# Side-chain replacements in a nanobody against the anti-sigma F factor antagonist

The target was the anti-sigma F factor antagonist from Bacillota.

Target sequence: MEIELKLVRKNLIVRLKGELDHHTASCFREEVEREFEKEIAQNLVLNLGELTFMDSSGLGVILGRYRRITEKGGKVVVTNMQPQVERLYSLSGLQKIIPHYRREEEALRNL

Starting nanobody, numbered sequentially along the chain: QVQLQESGGGLVQAGGSLRLSCAASGNISRFDIMGWYRQAPGKEREFVAAIMGGSPLEYADSVKGRFTISRDNAKNTVYLQMNSLKPEDTAVYYCASIVNDYWGQGTQVTVSS

Co-folded model of the target and the binder:
Amino acid sequence: MEIELKLVRKNLIVRLKGELDHHTASCFREEVEREFEKEIAQNLVLNLGELTFMDSSGLGVILGRYRRITEKGGKVVVTNMQPQVERLYSLSGLQKIIPHYRREEEALRNL
Amino acid sequence: QVQLQESGGGLVQAGGSLRLSCAASGNISRFDIMGWYRQAPGKEREFVAAIMGGSPLEYADSVKGRFTISRDNAKNTVYLQMNSLKPEDTAVYYCASIVNDYWGQGTQVTVSS
């Protein structure tokens, strides 16, 4: 799994490539936690455009980031999901508390 | 509409174990994210654990390694196995459908020293 990080004002943009599963979830968590410990980022924009697979471990780590970030008054949004990833996301109902958008620009406008 | 009913609470000595149950009825999918929260007197309600289907999703740091969330889809029941209980675990425990905002009435767990 490859992770790209970009800070735009108080928005941490995280772009994932590959798979988010029980093998890779901890790497994602650690990278995001490290950036938020710097106390600059407030919101998370999670771009899944190059993520080809996600399982329940991936859902769990996203939920965990949501909990931590919202406890501090931040917001979490997801963008660019491929159909197979979106299917799992929608079945879980997670979109009811973590909205998703087609593009990063759209997500940033809603932060 | 969903109805959630907790059971299994009680008084237990520190170091002991309890298993909480949450019976769910109504339109609950195996994909619904179910979980446990707790609220101690004078404190805010806090997250304990979450599960989707039979797969645990997350545990609060304070309970990792001691508590186990599980689900019996055939009985439409979610469990919380609580081991190595501490007085700090004393609280009312609530079962929830996390993303749909459905809550049970709660079950009291009291851990004496």

The structures and binding outcomes here are all computer predictions rather than measurements.

## Asp32→Leu

The first variant replaced Asp32, a CDR1 residue with no steady hold on the target. Introducing leucine brought a steep decline in predicted binding, so the starting design remained the reference, the best design so far. No reliable bound pose emerged, and the old contacts did not explain why.

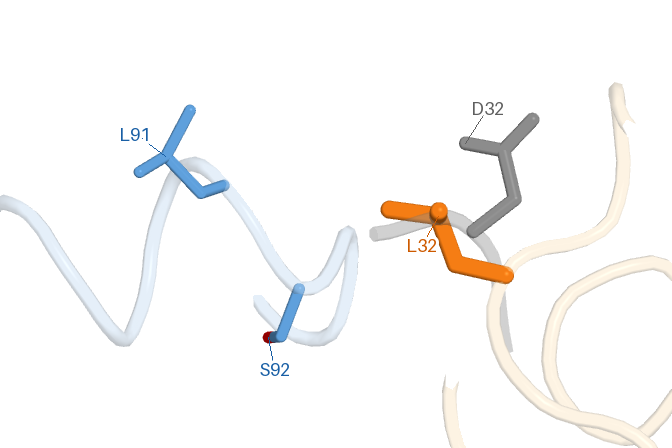
Asp32→Leu near the target's Leu91 and Ser92, with the old side chain in gray, the new one in orange and target residues in blue. Throughout, dashed lines are the polar contacts of just the one model drawn; the text follows the consensus of the predictions, so the two can differ.

## Ile33→Lys + Asn100→Ser

Ile33 in CDR1 grazed the target's Leu63, Ser92 and Leu94, while Asn100 in CDR3 hydrogen-bonded to its Lys96. Binding-wise, this variant was predicted to be badly impaired. It could not be placed with confidence. A charge beside two leucines may have been costly, or serine too short to reach the lysine.

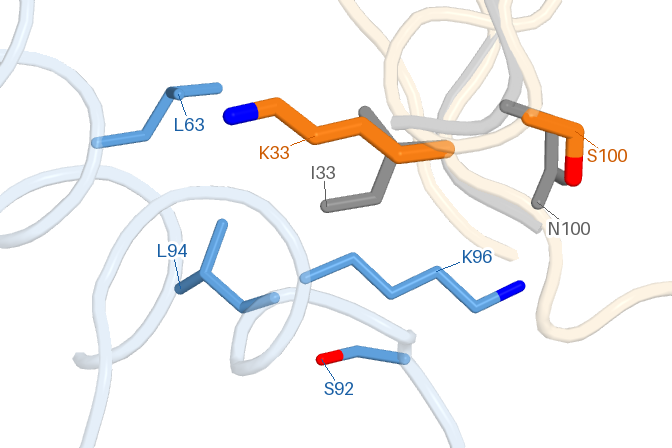
Ile33→Lys + Asn100→Ser laid onto the reference pose, with the target's Leu63, Ser92, Leu94 and Lys96.

## Phe31→Gln + Asn100→His

Phe31 in CDR1 rested against the target's Leu91, and Asn100 supplied the hydrogen bond to Lys96. With glutamine and histidine in their places, the modelled nanobody bound far less readily. Its pose was uncertain, perhaps because a hydrophobic contact and a polar one were disturbed together.

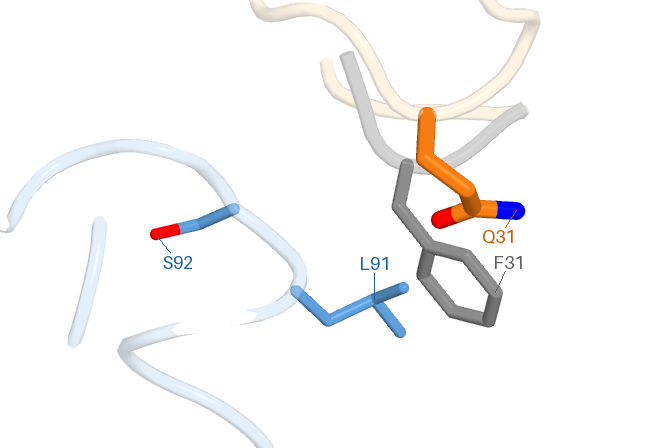
Phe31→Gln beside the target's Leu91 and Ser92.

## Leu57→Gly + Glu58→Arg

In CDR2, Leu57 lay against the target's Ser56 and Gly60, and Glu58 formed a salt bridge with its Arg67. The two replacements were expected to weaken the complex greatly. No convincing pose remained. Glycine offers no side chain for packing and arginine would repel Arg67, so either could have been responsible.

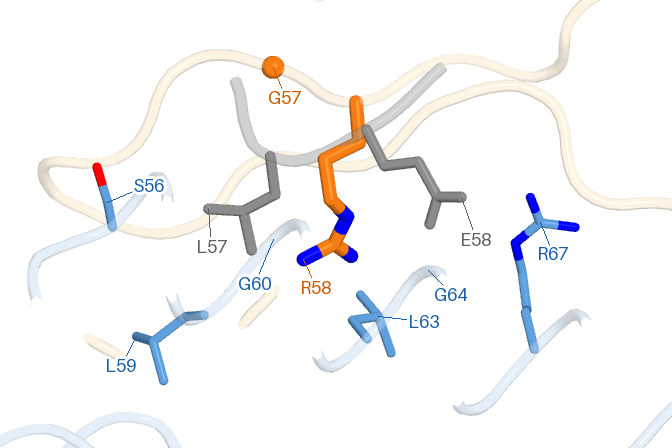
Leu57→Gly + Glu58→Arg laid onto the reference pose, with the target's Ser56, Leu59, Gly60, Leu63, Gly64 and Arg67.

## Ser29→Asp + Phe31→Asn

Ser29 in CDR1 made no consistent target contact, whereas Phe31 touched the target's Leu91. Introducing aspartate and asparagine produced a sharp fall in predicted binding. The binding geometry was unresolved. Losing the ring beside Leu91 was a plausible cause, though the added charge could also have mattered.

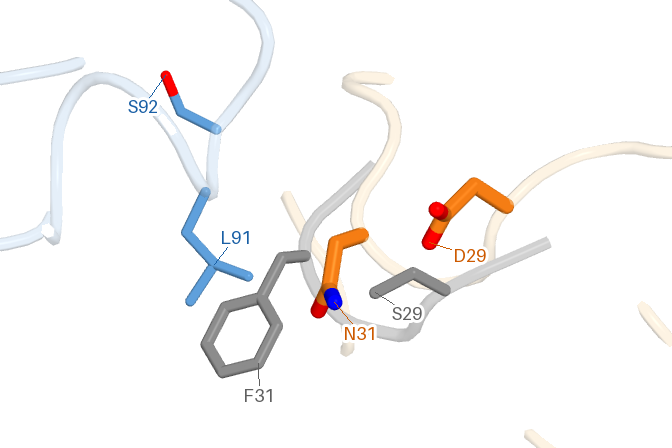
Ser29→Asp + Phe31→Asn near the target's Leu91 and Ser92.

## Glu58→Ala + Val99→Asn

Glu58 paired with the target's Arg67, and Val99 in CDR3 nestled against its Gly93, Leu94 and Ile97. Computed binding was severely impaired in this variant. It had no dependable pose. Alanine cannot form a salt bridge, and asparagine may have fitted poorly where branched valine had sat.

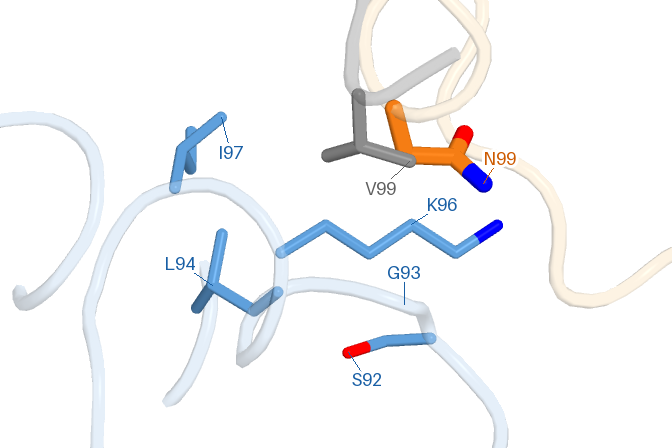
Val99→Asn laid onto the reference pose, with the target's Ser92, Gly93, Leu94, Lys96 and Ile97.

## Leu57→Val

This replacement shortened the side chain covering the target's Ser56 and Gly60. The nanobody was now predicted to bind much less readily. Valine still reached both residues, but the nanobody's Met52 lost its contact with the target's Ser92. A helical glycine leaves a shallow hollow, and reaching it with a shorter side chain may have shifted CDR2.

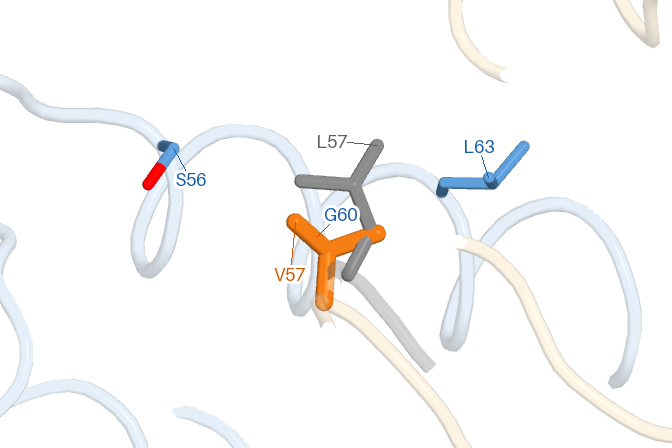
Leu57→Val against the target's Ser56, Gly60 and Leu63.

## Val99→Leu + Asn100→Trp

Val99 contacted the target's Gly93, Leu94 and Ile97, next to the bond between Asn100 and the target's Lys96. Enlarging both CDR3 residues was expected to leave the complex far weaker. No trustworthy pose was found, possibly because the extra bulk crowded this part of the target.

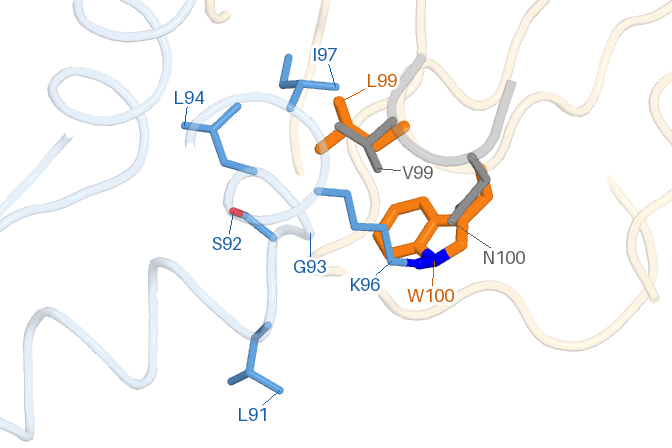
Val99→Leu + Asn100→Trp with the target's Leu91, Ser92, Gly93, Leu94, Lys96 and Ile97.

## Met52→Phe

Met52 in CDR2 leaned on the target's Leu59 and Ser92. Introducing phenylalanine improved predicted binding, and this variant became the reference. The ring kept both contacts and added the target's Leu88 and Leu91. It probably covered this leucine-rich patch better than methionine had, although that did not make a ring the only option.

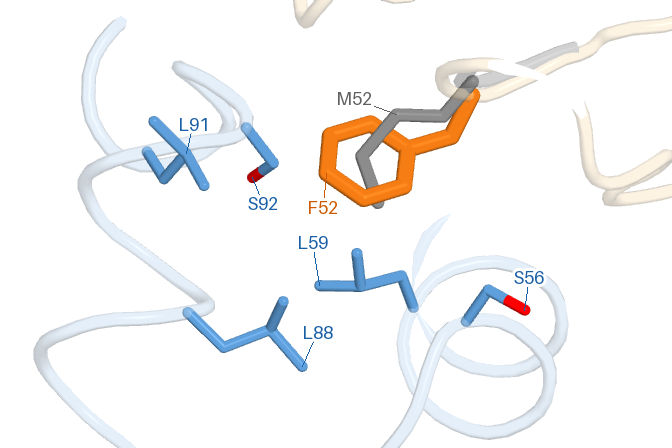
Met52→Phe among the target's Ser56, Leu59, Leu88, Leu91 and Ser92.

## Phe31→Gly + Ala50→Pro

In the new reference, Phe31 met the target's Leu91, and Ala50 in CDR2 just brushed its Leu63. Binding-wise, the variant was predicted to be impaired, and neither replacement was kept. Proline pressed against Leu63, but glycine only skimmed Leu91 and Ser92. The nanobody's Glu58 also left Arg67 for the target's Arg29 and Arg65, suggesting that the binder had shifted.

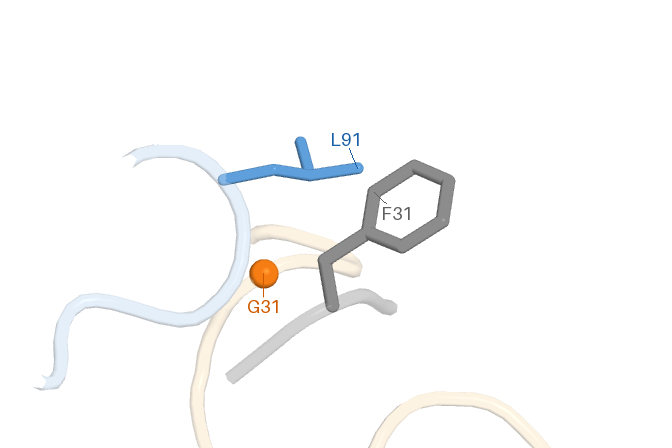
Phe31→Gly beside the target's Leu91.

## Leu57→Gly + Ile98→Leu

Leu57 covered the target's Ser56 and Gly60, while Ile98 in CDR3 lightly touched its Leu63. With both replaced, the modelled nanobody bound far less readily. It settled into no clear pose. Every shortening of Leu57 had now fared badly, pointing to lost packing there, though Ile98→Leu was never tested alone.

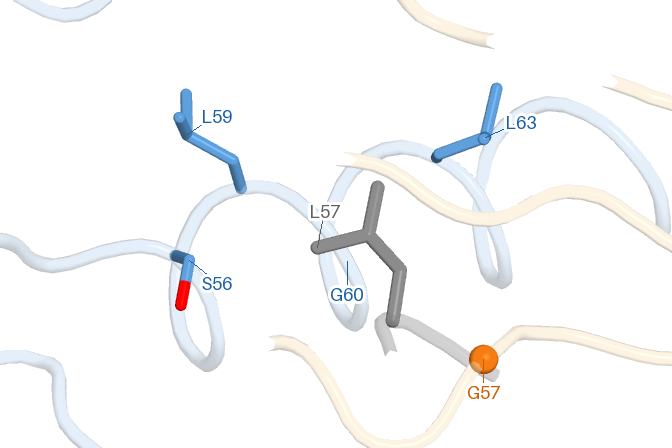
Leu57→Gly with the target's Ser56, Leu59, Gly60 and Leu63.

## Val99→Met

Val99 sat against the target's Gly93, Leu94 and Ile97. Methionine here was expected to weaken the complex substantially. It kept all those contacts, yet the salt bridge from the nanobody's Glu58 to the target's Arg67 disappeared. The longer side chain may have nudged the binder out of position.

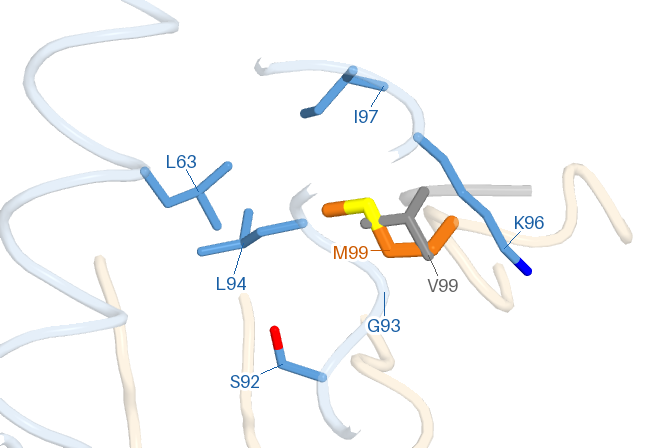
Val99→Met with the target's Leu63, Ser92, Gly93, Leu94, Lys96 and Ile97.

## Phe52→Tyr + Val99→Leu

Phe52 contacted the target's Leu59, Leu88, Leu91 and Ser92, and Val99 its Gly93, Leu94 and Ile97. Introducing tyrosine and leucine led to a large drop in predicted binding. The pose was unreliable. Extra length at position 99 was again a suspect, so tyrosine's hydroxyl could not be singled out.

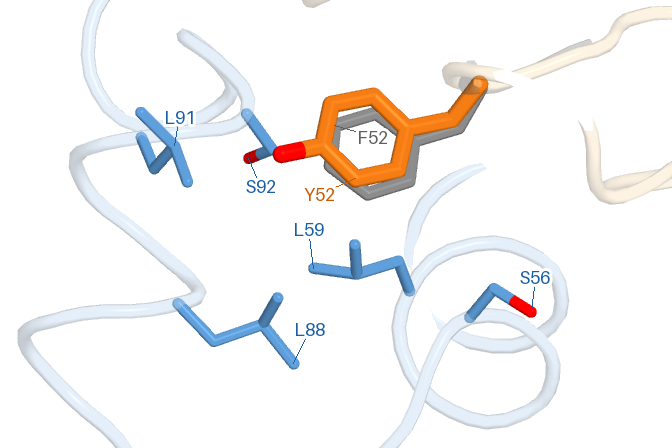
Phe52→Tyr among the target's Ser56, Leu59, Leu88, Leu91 and Ser92.

## Asp32→Leu + Val99→Thr

Asp32 still lacked a steady partner, and Val99 still lay against the target's Gly93, Leu94 and Ile97. Predicted binding was improved in this variant, which became the reference, carrying Phe52, Leu32 and Thr99.

Leu32 grazed the target's Leu91, Ser92 and Gly93, while Thr99 met Gly93 and Lys96. The nanobody's Ile33 gained a backbone-to-backbone hydrogen bond with the target's Ser92, Phe52 reached Ser56, and Ile98 reached Gly93, although Asn100 lost its bond to Lys96. Threonine retains valine's compact, branched shape and may have allowed closer seating. Leu32 alone had fared very badly in the starting design, so its effect apparently depended on context, and neither replacement could take sole credit.

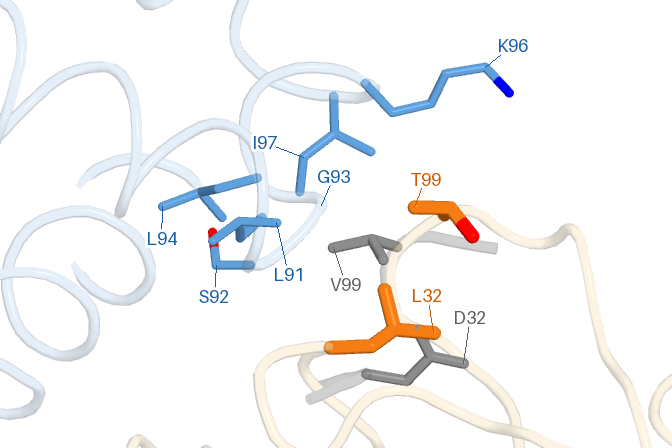
Asp32→Leu + Val99→Thr with the target's Leu91, Ser92, Gly93, Leu94, Lys96 and Ile97.

## Ser55→Glu

Ser55 in CDR2 made only glancing contact with the target's Ser56. Given glutamate instead, the nanobody was predicted to bind much less readily, and serine stayed. Glu55 pressed against Ser56, but the nanobody's Ile98 came away from the target's Gly93 and Ile97. The larger, charged side chain may have tilted the binder at CDR3's expense.

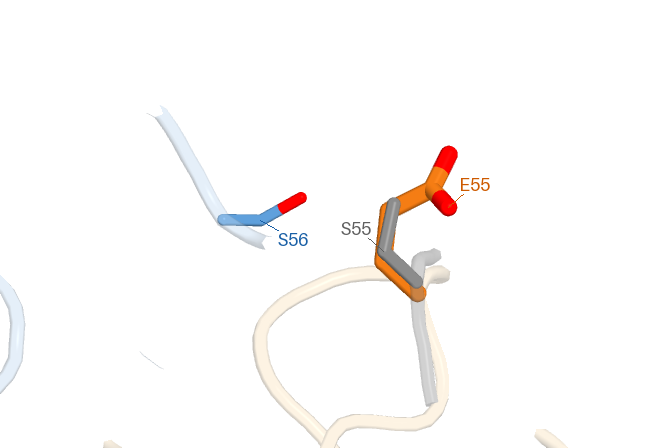
Ser55→Glu beside the target's Ser56.

## Phe52→Gln + Glu58→Asp

Phe52 now rested on the target's Ser56, Leu59, Leu88 and Ser92, while Glu58 touched its Gly64 and paired with Arg67. These replacements were expected to strengthen the complex, and both were kept. Gln52 touched the ring's partners only lightly, and Asp58 retained the salt bridge without the Gly64 contact. Thinner contacts did not explain the gain, and the two replacements' effects could not be separated.

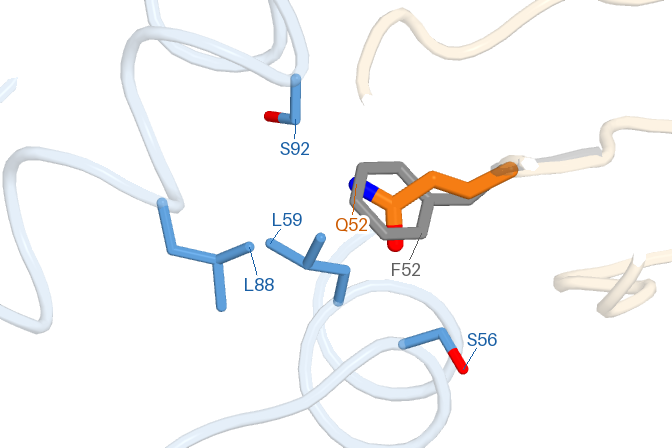
Phe52→Gln among the target's Ser56, Leu59, Leu88 and Ser92.

## What this target wants from a binder

The best design combined Asp32→Leu + Met52→Gln + Glu58→Asp + Val99→Thr. It had a confidently modelled interface and far better predicted binding than the start.

Final sequence: QVQLQESGGGLVQAGGSLRLSCAASGNISRFLIMGWYRQAPGKEREFVAAIQGGSPLDYADSVKGRFTISRDNAKNTVYLQMNSLKPEDTAVYYCASITNDYWGQGTQVTVSS

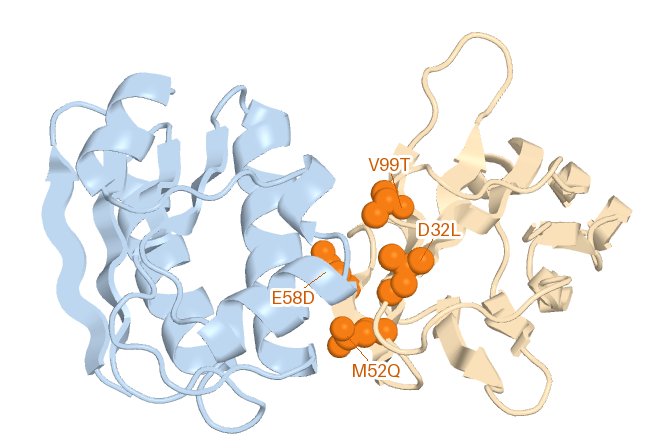
The whole final complex, with the target in pale blue, the nanobody in pale orange and side chains that differ from the start as orange spheres.

The predictions favored hydrophobic side chains against the target's helices and the Gly93 loop. The nanobody's Phe31 met Leu91, Leu57 covered Ser56 and Gly60, and Ile98 contacted Leu63, Gly93 and Ile97. Ile33 lay against Ser92 and Leu94, with a backbone hydrogen bond to Ser92.

They also favored acids opposite the target's arginines, with Asp58 facing Arg67 and framework Asp61 facing Arg68. Framework Phe47 rested against Arg67 too, while the nanobody's Lys64 remained near the like-charged Arg68, a possible liability that went untested.

Compact side chains did best at two nanobody positions: Ser55 hydrogen-bonded to the target's Ser56, and Thr99 fitted against Gly93 and Lys96. Position 52 accepted phenylalanine or, alongside Asp58, glutamine. Leu32 appeared in an improved design only with Thr99 present.

The predictions argued against shortening Leu57, lengthening residue 99 or putting glutamate at 55. Variants that removed the ring at 31, removed the acid at 58, put lysine at 33 or replaced Asn100 also fared poorly, though always with a second replacement that could share the blame.